Fitting a nanobody to a bacterial kinase

A leucine sits on a helix among charged and polar neighbours, a greasy spot in water-loving surroundings. It belongs to our target, a serine/threonine protein kinase from Gammaproteobacteria. Every structure and binding effect here is computed rather than measured.

The target sequence: MGMISIYETGKMRVEIGNDEVVKIFKVRPRYKKRYNCEKLALLRLKGLSGFPEIIKYKDDDTTLTMTRLFGENKEQLSDEALQHLRLLVEKMLSAGVARHSLPERDLLIKGGKVSIVDFERVTLRGSPWSPMWLISKKVTRFHLLRLISRHNSALLSEKEKNKLAYFSNIREKLQVLKRLRSKGRKVWRSKTKPGEYTNKFESEKAKK

The starting binder, a 112-residue nanobody: EVQLVESGGGLVQAGGSLRLSCVASGINLANNMMAWYRQPPGNERDWVATIEGGFMVSADSVKGRFTVSRDNAKNTLYLQMNSLEPEDTATYYCWDFARKIWGQGTLVTVSS

Predicted complex (target, then binder):
């Protein structure tokens, strides 16, 4: 592994080489679940362009080695990138991998093409007809539509705008219910944490 | 020099079918990410469908009616358009993501 850049938190260590990324899941609550989730997701995505390709893994050390993807995180995605992302989402869902969110920080943009990174929190297809899988696909597509709407709502059809409005209303009601139940602790969340290993490393610390 | 040439456009009655072709020269289209876009009269270009390898995705407005395919032996990308509606009237363009080039376009007119 050529030049090495390191990104480290309390939950994981990410070592970036010239062509490979090594992700080490540190011993923390549910770390084996996160490790297995990403390992299994990457195995299903193997051979599909637009995703990291798993090279090897060590279960005893909860360590994944994968191909390095290049590109930049961008606050504004072009129309071309947004339409390409539609294709990536369908490839991912066809492989039996559904995401719980689709934030811009997990998207790398290069030459009008998009890549998706960070698969430690996904739903993996068991049965194609299970209600849980069907719902997970809808959730993934909802986040795609919401992302497209934030960047250029003109790219959405009227049917898609209606779907987005319907699911957004449901999501808002569920968030109100969660706030009413979850009174104890406000969770400080850093929005720059464990999913952005490639962009962060290349722009700031990877230049060592 | 790399070029994309669309053909197969014309006048067709509502409910009819049409197949557009996009022939590439100077490059090999096999497994490249390609797309179809269309520009209705007086409007901006709209995305129609994208294909890469064996995967295709299309806009909701054409889903189930339009299919993208390619013939690697002829270095040609196709857009099969079925159940055409007057709203499908547009100039249709193919797009190569790798080289960021457009074809010249082919006009499709759907009469009611």
């Amino acid at each position: 592994m050529g030049m090495i850049s390191i990104y480290e938190t309390g939950k994981m260590r990410v070592e970036i080489g010239n062509d490979e990324v090594v992700k080490i899941f540190k011993v923390r609550p549910r770390y084996k679940k996160r490790y297995n989730c990403e390992k299994l997701a990457l195995l299903r995505l193997k051979g599909l362009s637009g995703f990291p390709e798993i090279i090897k893994y060590k279960d005893d050390d909860t360590t994944l080695t994968m191909t390095r993807l290049f590109g930049e995180n961008k606050e504004q995605l072009s129309d071309e990138a947004l339409q390409h992302l539609r294709l990536l989402v369908e490839k991912m869902l066809s492989a039996g991998v559904a995401r719980h969110s689709l934030p811009e920080r997990d998207l790398l943009i290069k030459g009008g093409k998009v890549s998706i990174v960070d698969f430690e929190r996904v739903t993996l297809r068991g049965s194609p007809w299970s209600p849980m899988w069907l719902i997970s696909k809808k959730v993934t597509r909802f986040h795609l539509l919401r992302l497209i709407s934030r960047h250029n709502s003109a790219l959405l059809s009227e049917k898609e705008k209606n779907k987005l409005a319907y699911f957004s209303n449901i999501r808002e009601k569920l968030q109100v219910l969660k706030r009413l139940r979850s009174k104890g602790r406000k969770v400080w969340r850093s929005k720059t944490k464990p999913g952005e290993y490639t962009n962060k490393f290349e722009s700031e610390k990877a230049k060592k | 020099e790399v070029q994309l040439v669309e053909s197969g456009g014309g006048l067709v009655q509502a409910g009819g079918s049409l197949r557009l072709s996009c022939v590439a020269s100077g490059i090999n289209l096999a497994n490249n990410m390609m797309a179809w876009y269309r520009q209705p009269p007086g409007n901006e270009r709209d995305w129609v469908a994208t294909i890469e390898g064996g995967f295709m995705v299309s806009a909701d407005s054409v889903k189930g009616r339009f299919t993208v395919s390619r013939d690697n032996a002829k270095n040609t990308l196709y857009l099969q358009m079925n159940s055409l509606e007057p709203e499908d009237t547009a100039t249709y363009y193919c797009w190569d993501f790798a080289r960021k080039i457009w074809g010249q376009g082919t006009l499709v007119t759907v009469s009611s």

Numbering runs sequentially along each chain, with no antibody scheme. The leucine is target L87, on a helical face shared with E80, H84, R86, E90 and K91. The nanobody meets this face with its framework and its three binding loops, CDR1, CDR2 and CDR3. Each design makes substitutions in the best nanobody so far, called the template, and is compared with it.

Design 1 makes T50→Q in CDR2 and F97→L in CDR3. The threonine rests on target L87, the phenylalanine on target E80. In which direction does the pair push binding?

Result: Downward, by prediction, so the template stays. With no reliable pose to inspect, neither substitution can be singled out.

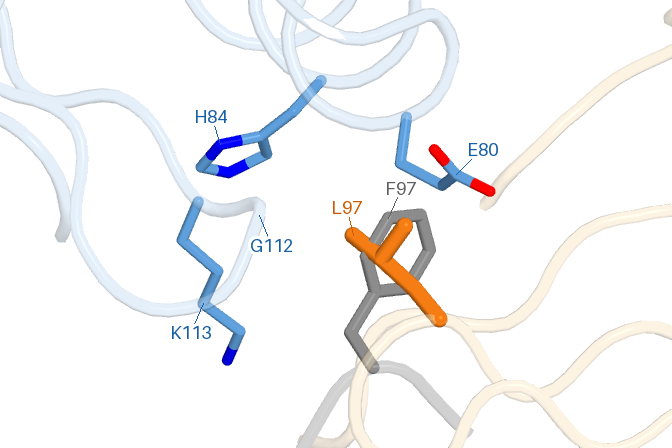
F97→L beside target E80, H84 and K113, with the old side chain gray, the new one orange and target residues blue. Throughout, dashed lines are the polar contacts of just the one model drawn; only those that persist from model to model count as bonds in the text.

Design 2 combines V57→E and W95→Q. The CDR2 valine lies against target R86, L87 and E90, while the CDR3 tryptophan touches and hydrogen-bonds to target E80. What's the verdict?

Result: Unfavourable, with much weaker predicted binding and no dependable pose. Trading two hydrophobic side chains for polar ones may strip away useful packing.

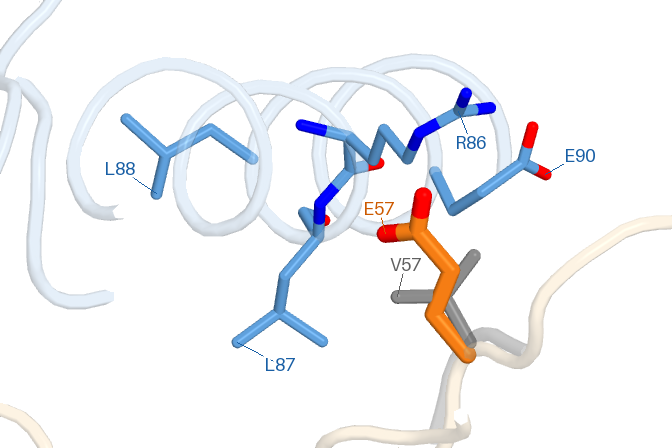
V57→E overlaid on the template's pose, near target R86, L87 and E90.

Design 3 tries V57→I and W95→F, at the same positions facing target L87 and E80. True or false: this costs the nanobody some binding.

Result: True, predicted binding is lost, and the pose is uncertain. Both replacements are hydrophobic, which suggests that shape or hydrogen bonding also matters at one position or both.

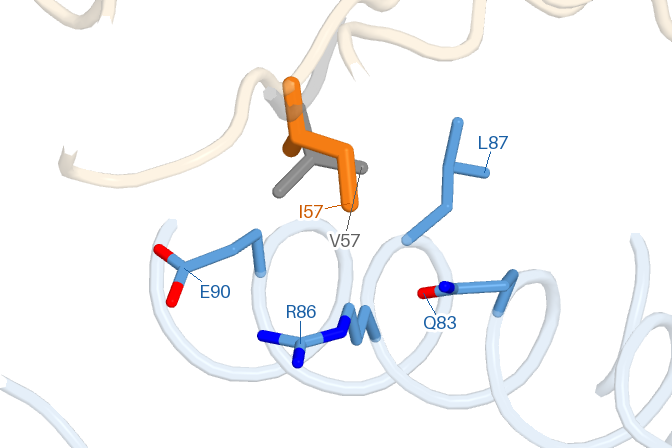
V57→I with target Q83, R86, L87 and E90.

Design 4 makes only K100→R, at a CDR3 lysine that leans on target G111. Which way does binding move?

Result: Downward, in the model. The arginine forms a salt bridge, a pairing of opposite charges, with target E80. However, binder W95 loses its hydrogen bond to that glutamate, binder E52 loses its own to target S49, and binder M33 leaves target L87. Those losses may outweigh the new bridge.

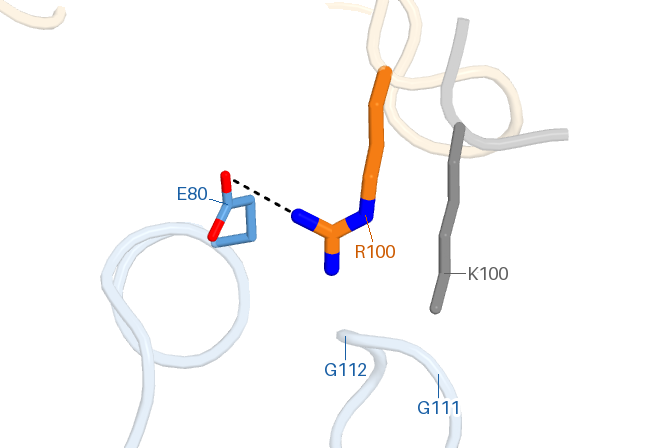
K100→R with target E80, G111 and G112.

Design 5 pairs E52→R with F55→N in CDR2. The glutamate hydrogen-bonds to target S49 and bridges to target K91; the phenylalanine sits against target L48 and K91. What's the verdict?

Result: Strongly unfavourable for predicted binding. No trustworthy pose emerges, but a positive charge beside target K91 would plausibly be repelled, and asparagine offers little of a ring's packing surface.

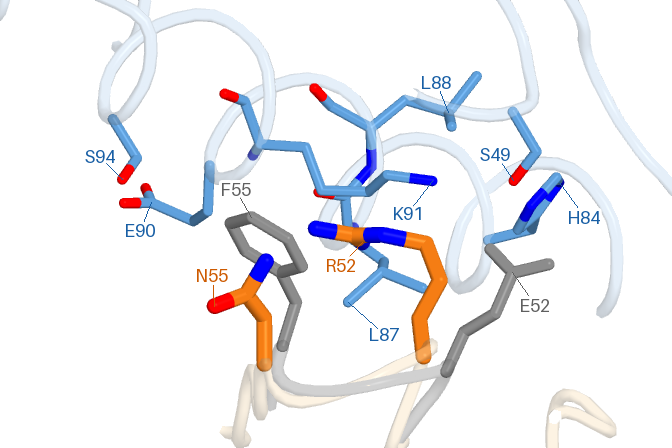
E52→R and F55→N overlaid on the template's pose, near target S49, L87 and K91.

Design 6 makes M33→V in CDR1, where the methionine reaches target H84, L87 and K113. True or false: the substitution costs some binding.

Result: False; predicted binding rises, and this becomes the template. Valine keeps target H84 and K113 within reach. Binder E52 now touches target L87 and binder F97 meets target H84, although binder W95 loses its hydrogen bond. A shorter, stiffer side chain may let its neighbours settle closer.

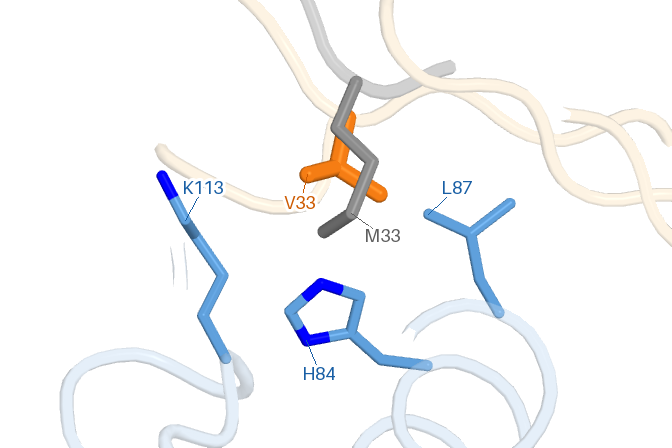
M33→V with target H84, L87 and K113.

Design 7 makes K100→R on this template, where the lysine only grazes target G111 and G112. In which direction does it push binding?

Result: Sharply downward, by prediction, so lysine stays. The model cannot place this variant reliably, leaving no contacts to explain the drop.

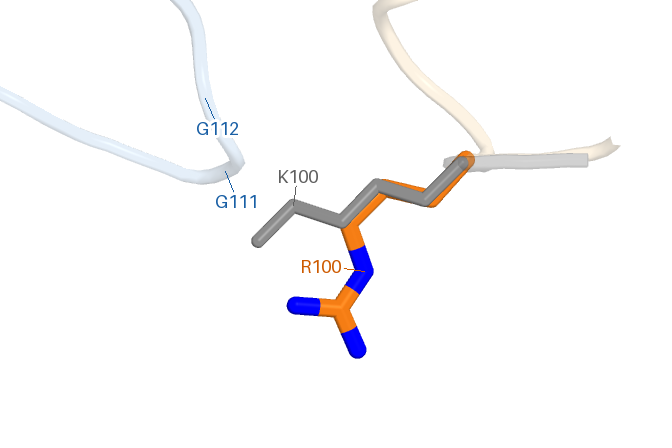
K100→R overlaid on the template's pose, near target G111 and G112.

Design 8 brings M56→S in CDR2 and A98→D in CDR3. Neither original residue has a steady contact with the target. What's the verdict?

Result: Favourable: computed binding improves, and both are carried forward. The aspartate forms a salt bridge with target K113, the serine brushes target L87, and binder K100 now bridges to target E80. Matching charges around CDR3 are a likely reason, though the two substitutions are never tested separately.

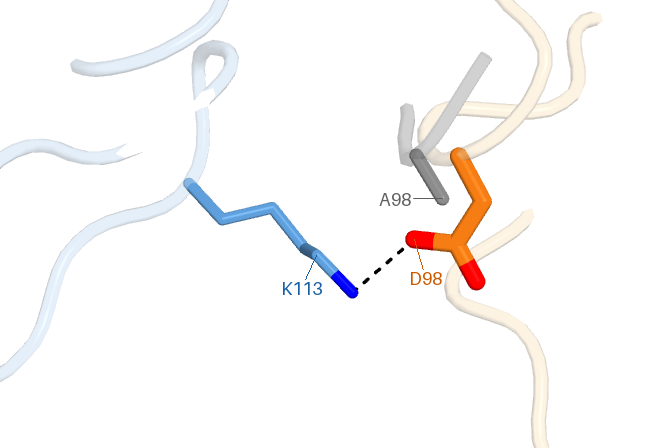
A98→D with target K113.

Design 9 makes T50→E and E52→Y. Both original residues touch target L87, and the glutamate also holds target S49 and K91. True or false: the pair costs some binding.

Result: True, much of the predicted binding is lost, and the pose is unresolved. The pair probably removes the salt bridge to target K91 while pressing a charge against the leucine, which cannot compensate it for lost water.

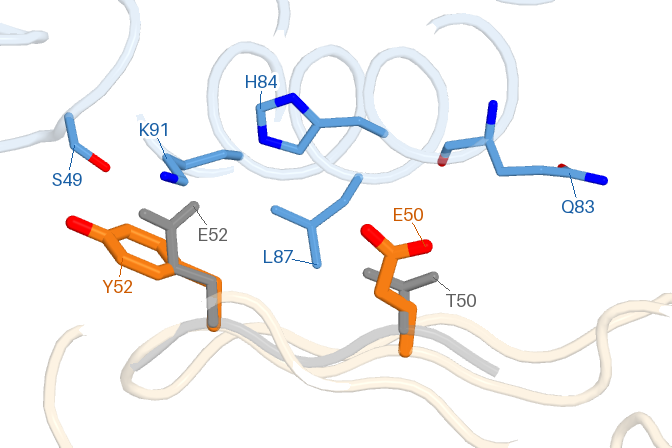
E52→Y and T50→E overlaid on the template's pose, near target S49, L87 and K91.

Design 10 combines S58→Y with K100→R. The CDR2 serine has no lasting target contact, while the lysine pairs with target E80. Which way does binding go?

Result: Upward, in the model, and both join the template. Arginine keeps the bridge and also rests on target G111, while the tyrosine finds no steady partner. Arginine's broad charged tip may suit this spot, yet alone it lowers predicted binding on earlier templates. The difference could come from binder S56 and D98, or from the accompanying tyrosine.

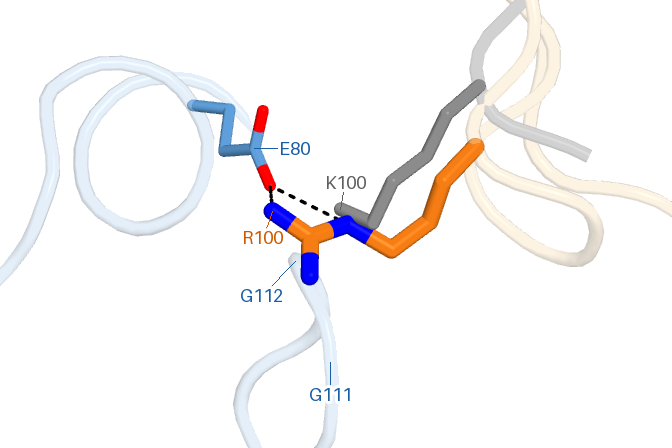
K100→R with target E80, G111 and G112.

Design 11 makes T50→Y and F55→N, replacing the threonine on target L87 and the ring against target L48 and K91. What's the verdict?

Result: Unfavourable, with far weaker computed binding and no convincing pose. Tyrosine may crowd a space that fits threonine, and asparagine may give up the ring's packing.

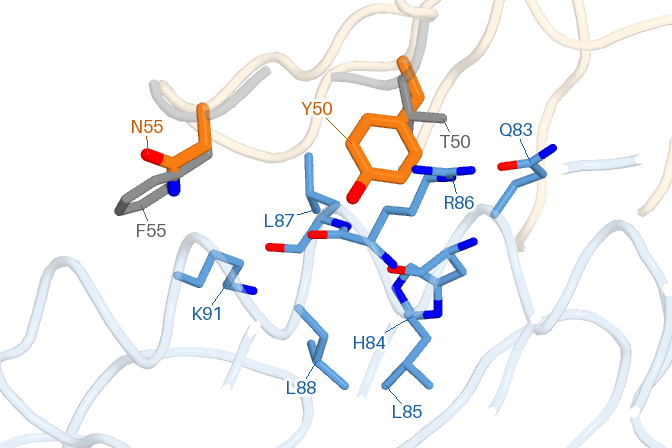
T50→Y and F55→N overlaid on the template's pose, near target H84, L87 and K91.

Design 12 introduces G54→R in CDR2 and R99→N in CDR3, at positions with no steady hold on the target. True or false: this costs some binding.

Result: False; it gains predicted binding and becomes the template. Neither new residue makes a stable target contact, so the contacts do not explain the gain.

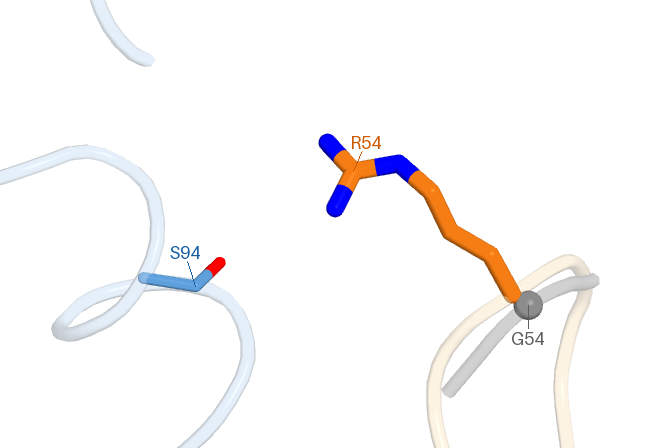
G54→R with target S94.

Design 13 tries V33→I and F55→L. The valine touches target H84, and the phenylalanine still lies on target L48 and K91. In which direction do they push binding?

Result: Steeply downward, by prediction. Isoleucine keeps the H84 contact, but leucine leaves target L48 and lies on L87, E90 and K91. Binder V57 also loses its packing against target R86, as does binder D98 against target K113. The ring's reach may be what is missing, though extra bulk at binder position 33 could contribute.

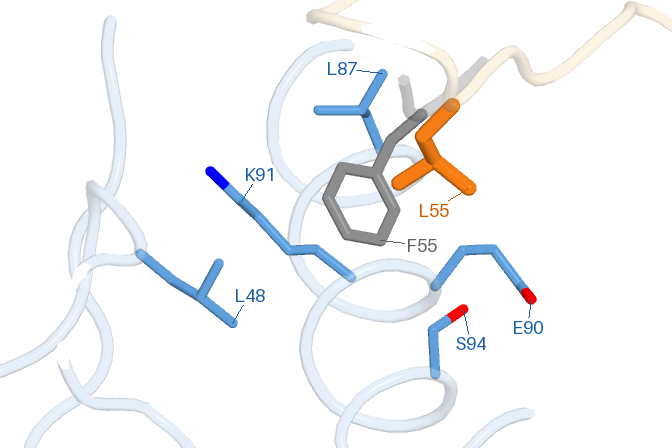
F55→L with target L48, L87, E90 and K91.

Design 14 makes F97→E and R100→K. The phenylalanine now spans target E80, H84 and K113. The arginine bridges to target E80 and hydrogen-bonds to the backbone of target G111. What's the verdict?

Result: Unfavourable, with much weaker modelled binding. The new glutamate only skims the target, and the lysine touches target G111 with neither the bridge nor the hydrogen bond. Lost packing, lost polar contacts and an acid near target E80 could all contribute.

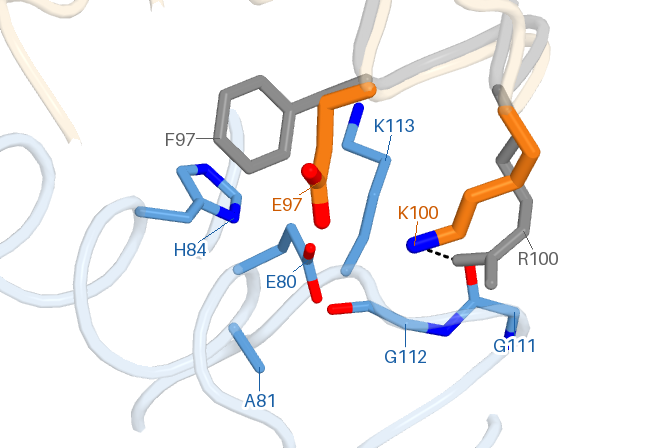
F97→E and R100→K with target E80, H84, G111 and K113.

Design 15 makes F97→A alone, at the same ring lying across target E80, H84 and K113. True or false: the nanobody gives up some binding.

Result: True, predicted binding falls. Alanine touches only target G112, and binder R100 loses its bridge to target E80. New contacts from binder V33, E52 and F55 do not make up the difference. The ring seems both to fill space and to support the nearby charge pair.

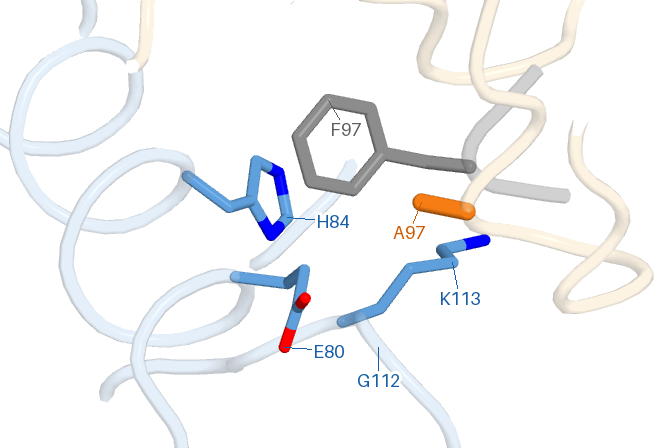
F97→A with target E80, H84, G112 and K113.

Design 16 combines S56→P and V57→K. The serine just grazes target L87, while the valine nestles against target R86, L87 and E90. Which way does binding move?

Result: Far downward, in the model, so the template stays. There is no reliable pose, but proline may distort the CDR2 backbone, and a long, charged lysine may fit poorly where valine sits.

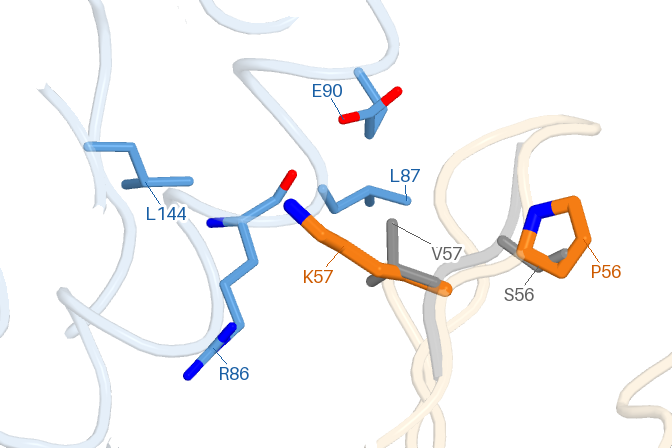
V57→K and S56→P overlaid on the template's pose, near target R86, L87 and E90.

The best overall is design 12, with a confidently modelled interface and far better predicted binding than the start. It carries M33→V, G54→R, M56→S, S58→Y, A98→D, R99→N and K100→R.

Its sequence: EVQLVESGGGLVQAGGSLRLSCVASGINLANNVMAWYRQPPGNERDWVATIEGRFSVYADSVKGRFTVSRDNAKNTLYLQMNSLEPEDTATYYCWDFDNRIWGQGTLVTVSS

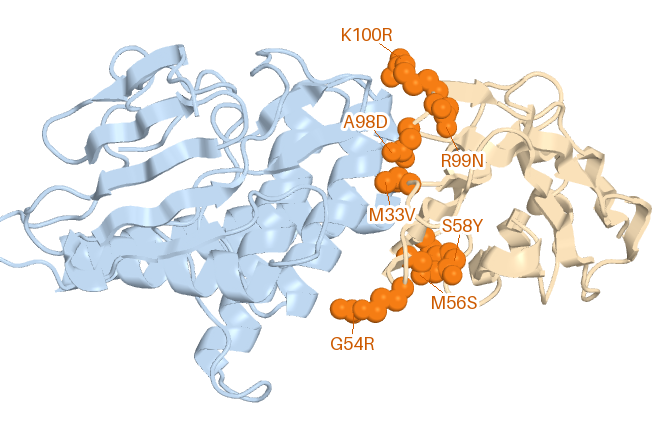
The whole final complex, with the target pale blue, the binder pale orange and side chains that differ from the start as orange spheres.

So what does this target want? Around its L87, the predictions favour compact, uncharged binder residues, T50 and V57, with a small V33 against target H84. They favour aromatic rings on either side: binder F55 on target L48 and K91, and binder F97 across target E80, H84 and K113. Binder W95 adds packing on target E80, and framework W47, never varied, covers target Q83 and R86.

The preferred design also answers the target's charges, with binder E52 for target K91, binder D98 for target K113 and binder R100 for target E80. That arginine is favoured only in the company of other substitutions.

The predictions argue against bulky or charged residues at binder positions 50 and 57, against removing the acid at 52, and against giving up the rings at 55, 95 and 97. Only positions 33, 97 and 100 are tested alone, so advice on the other varied positions rests on pairs and is less certain.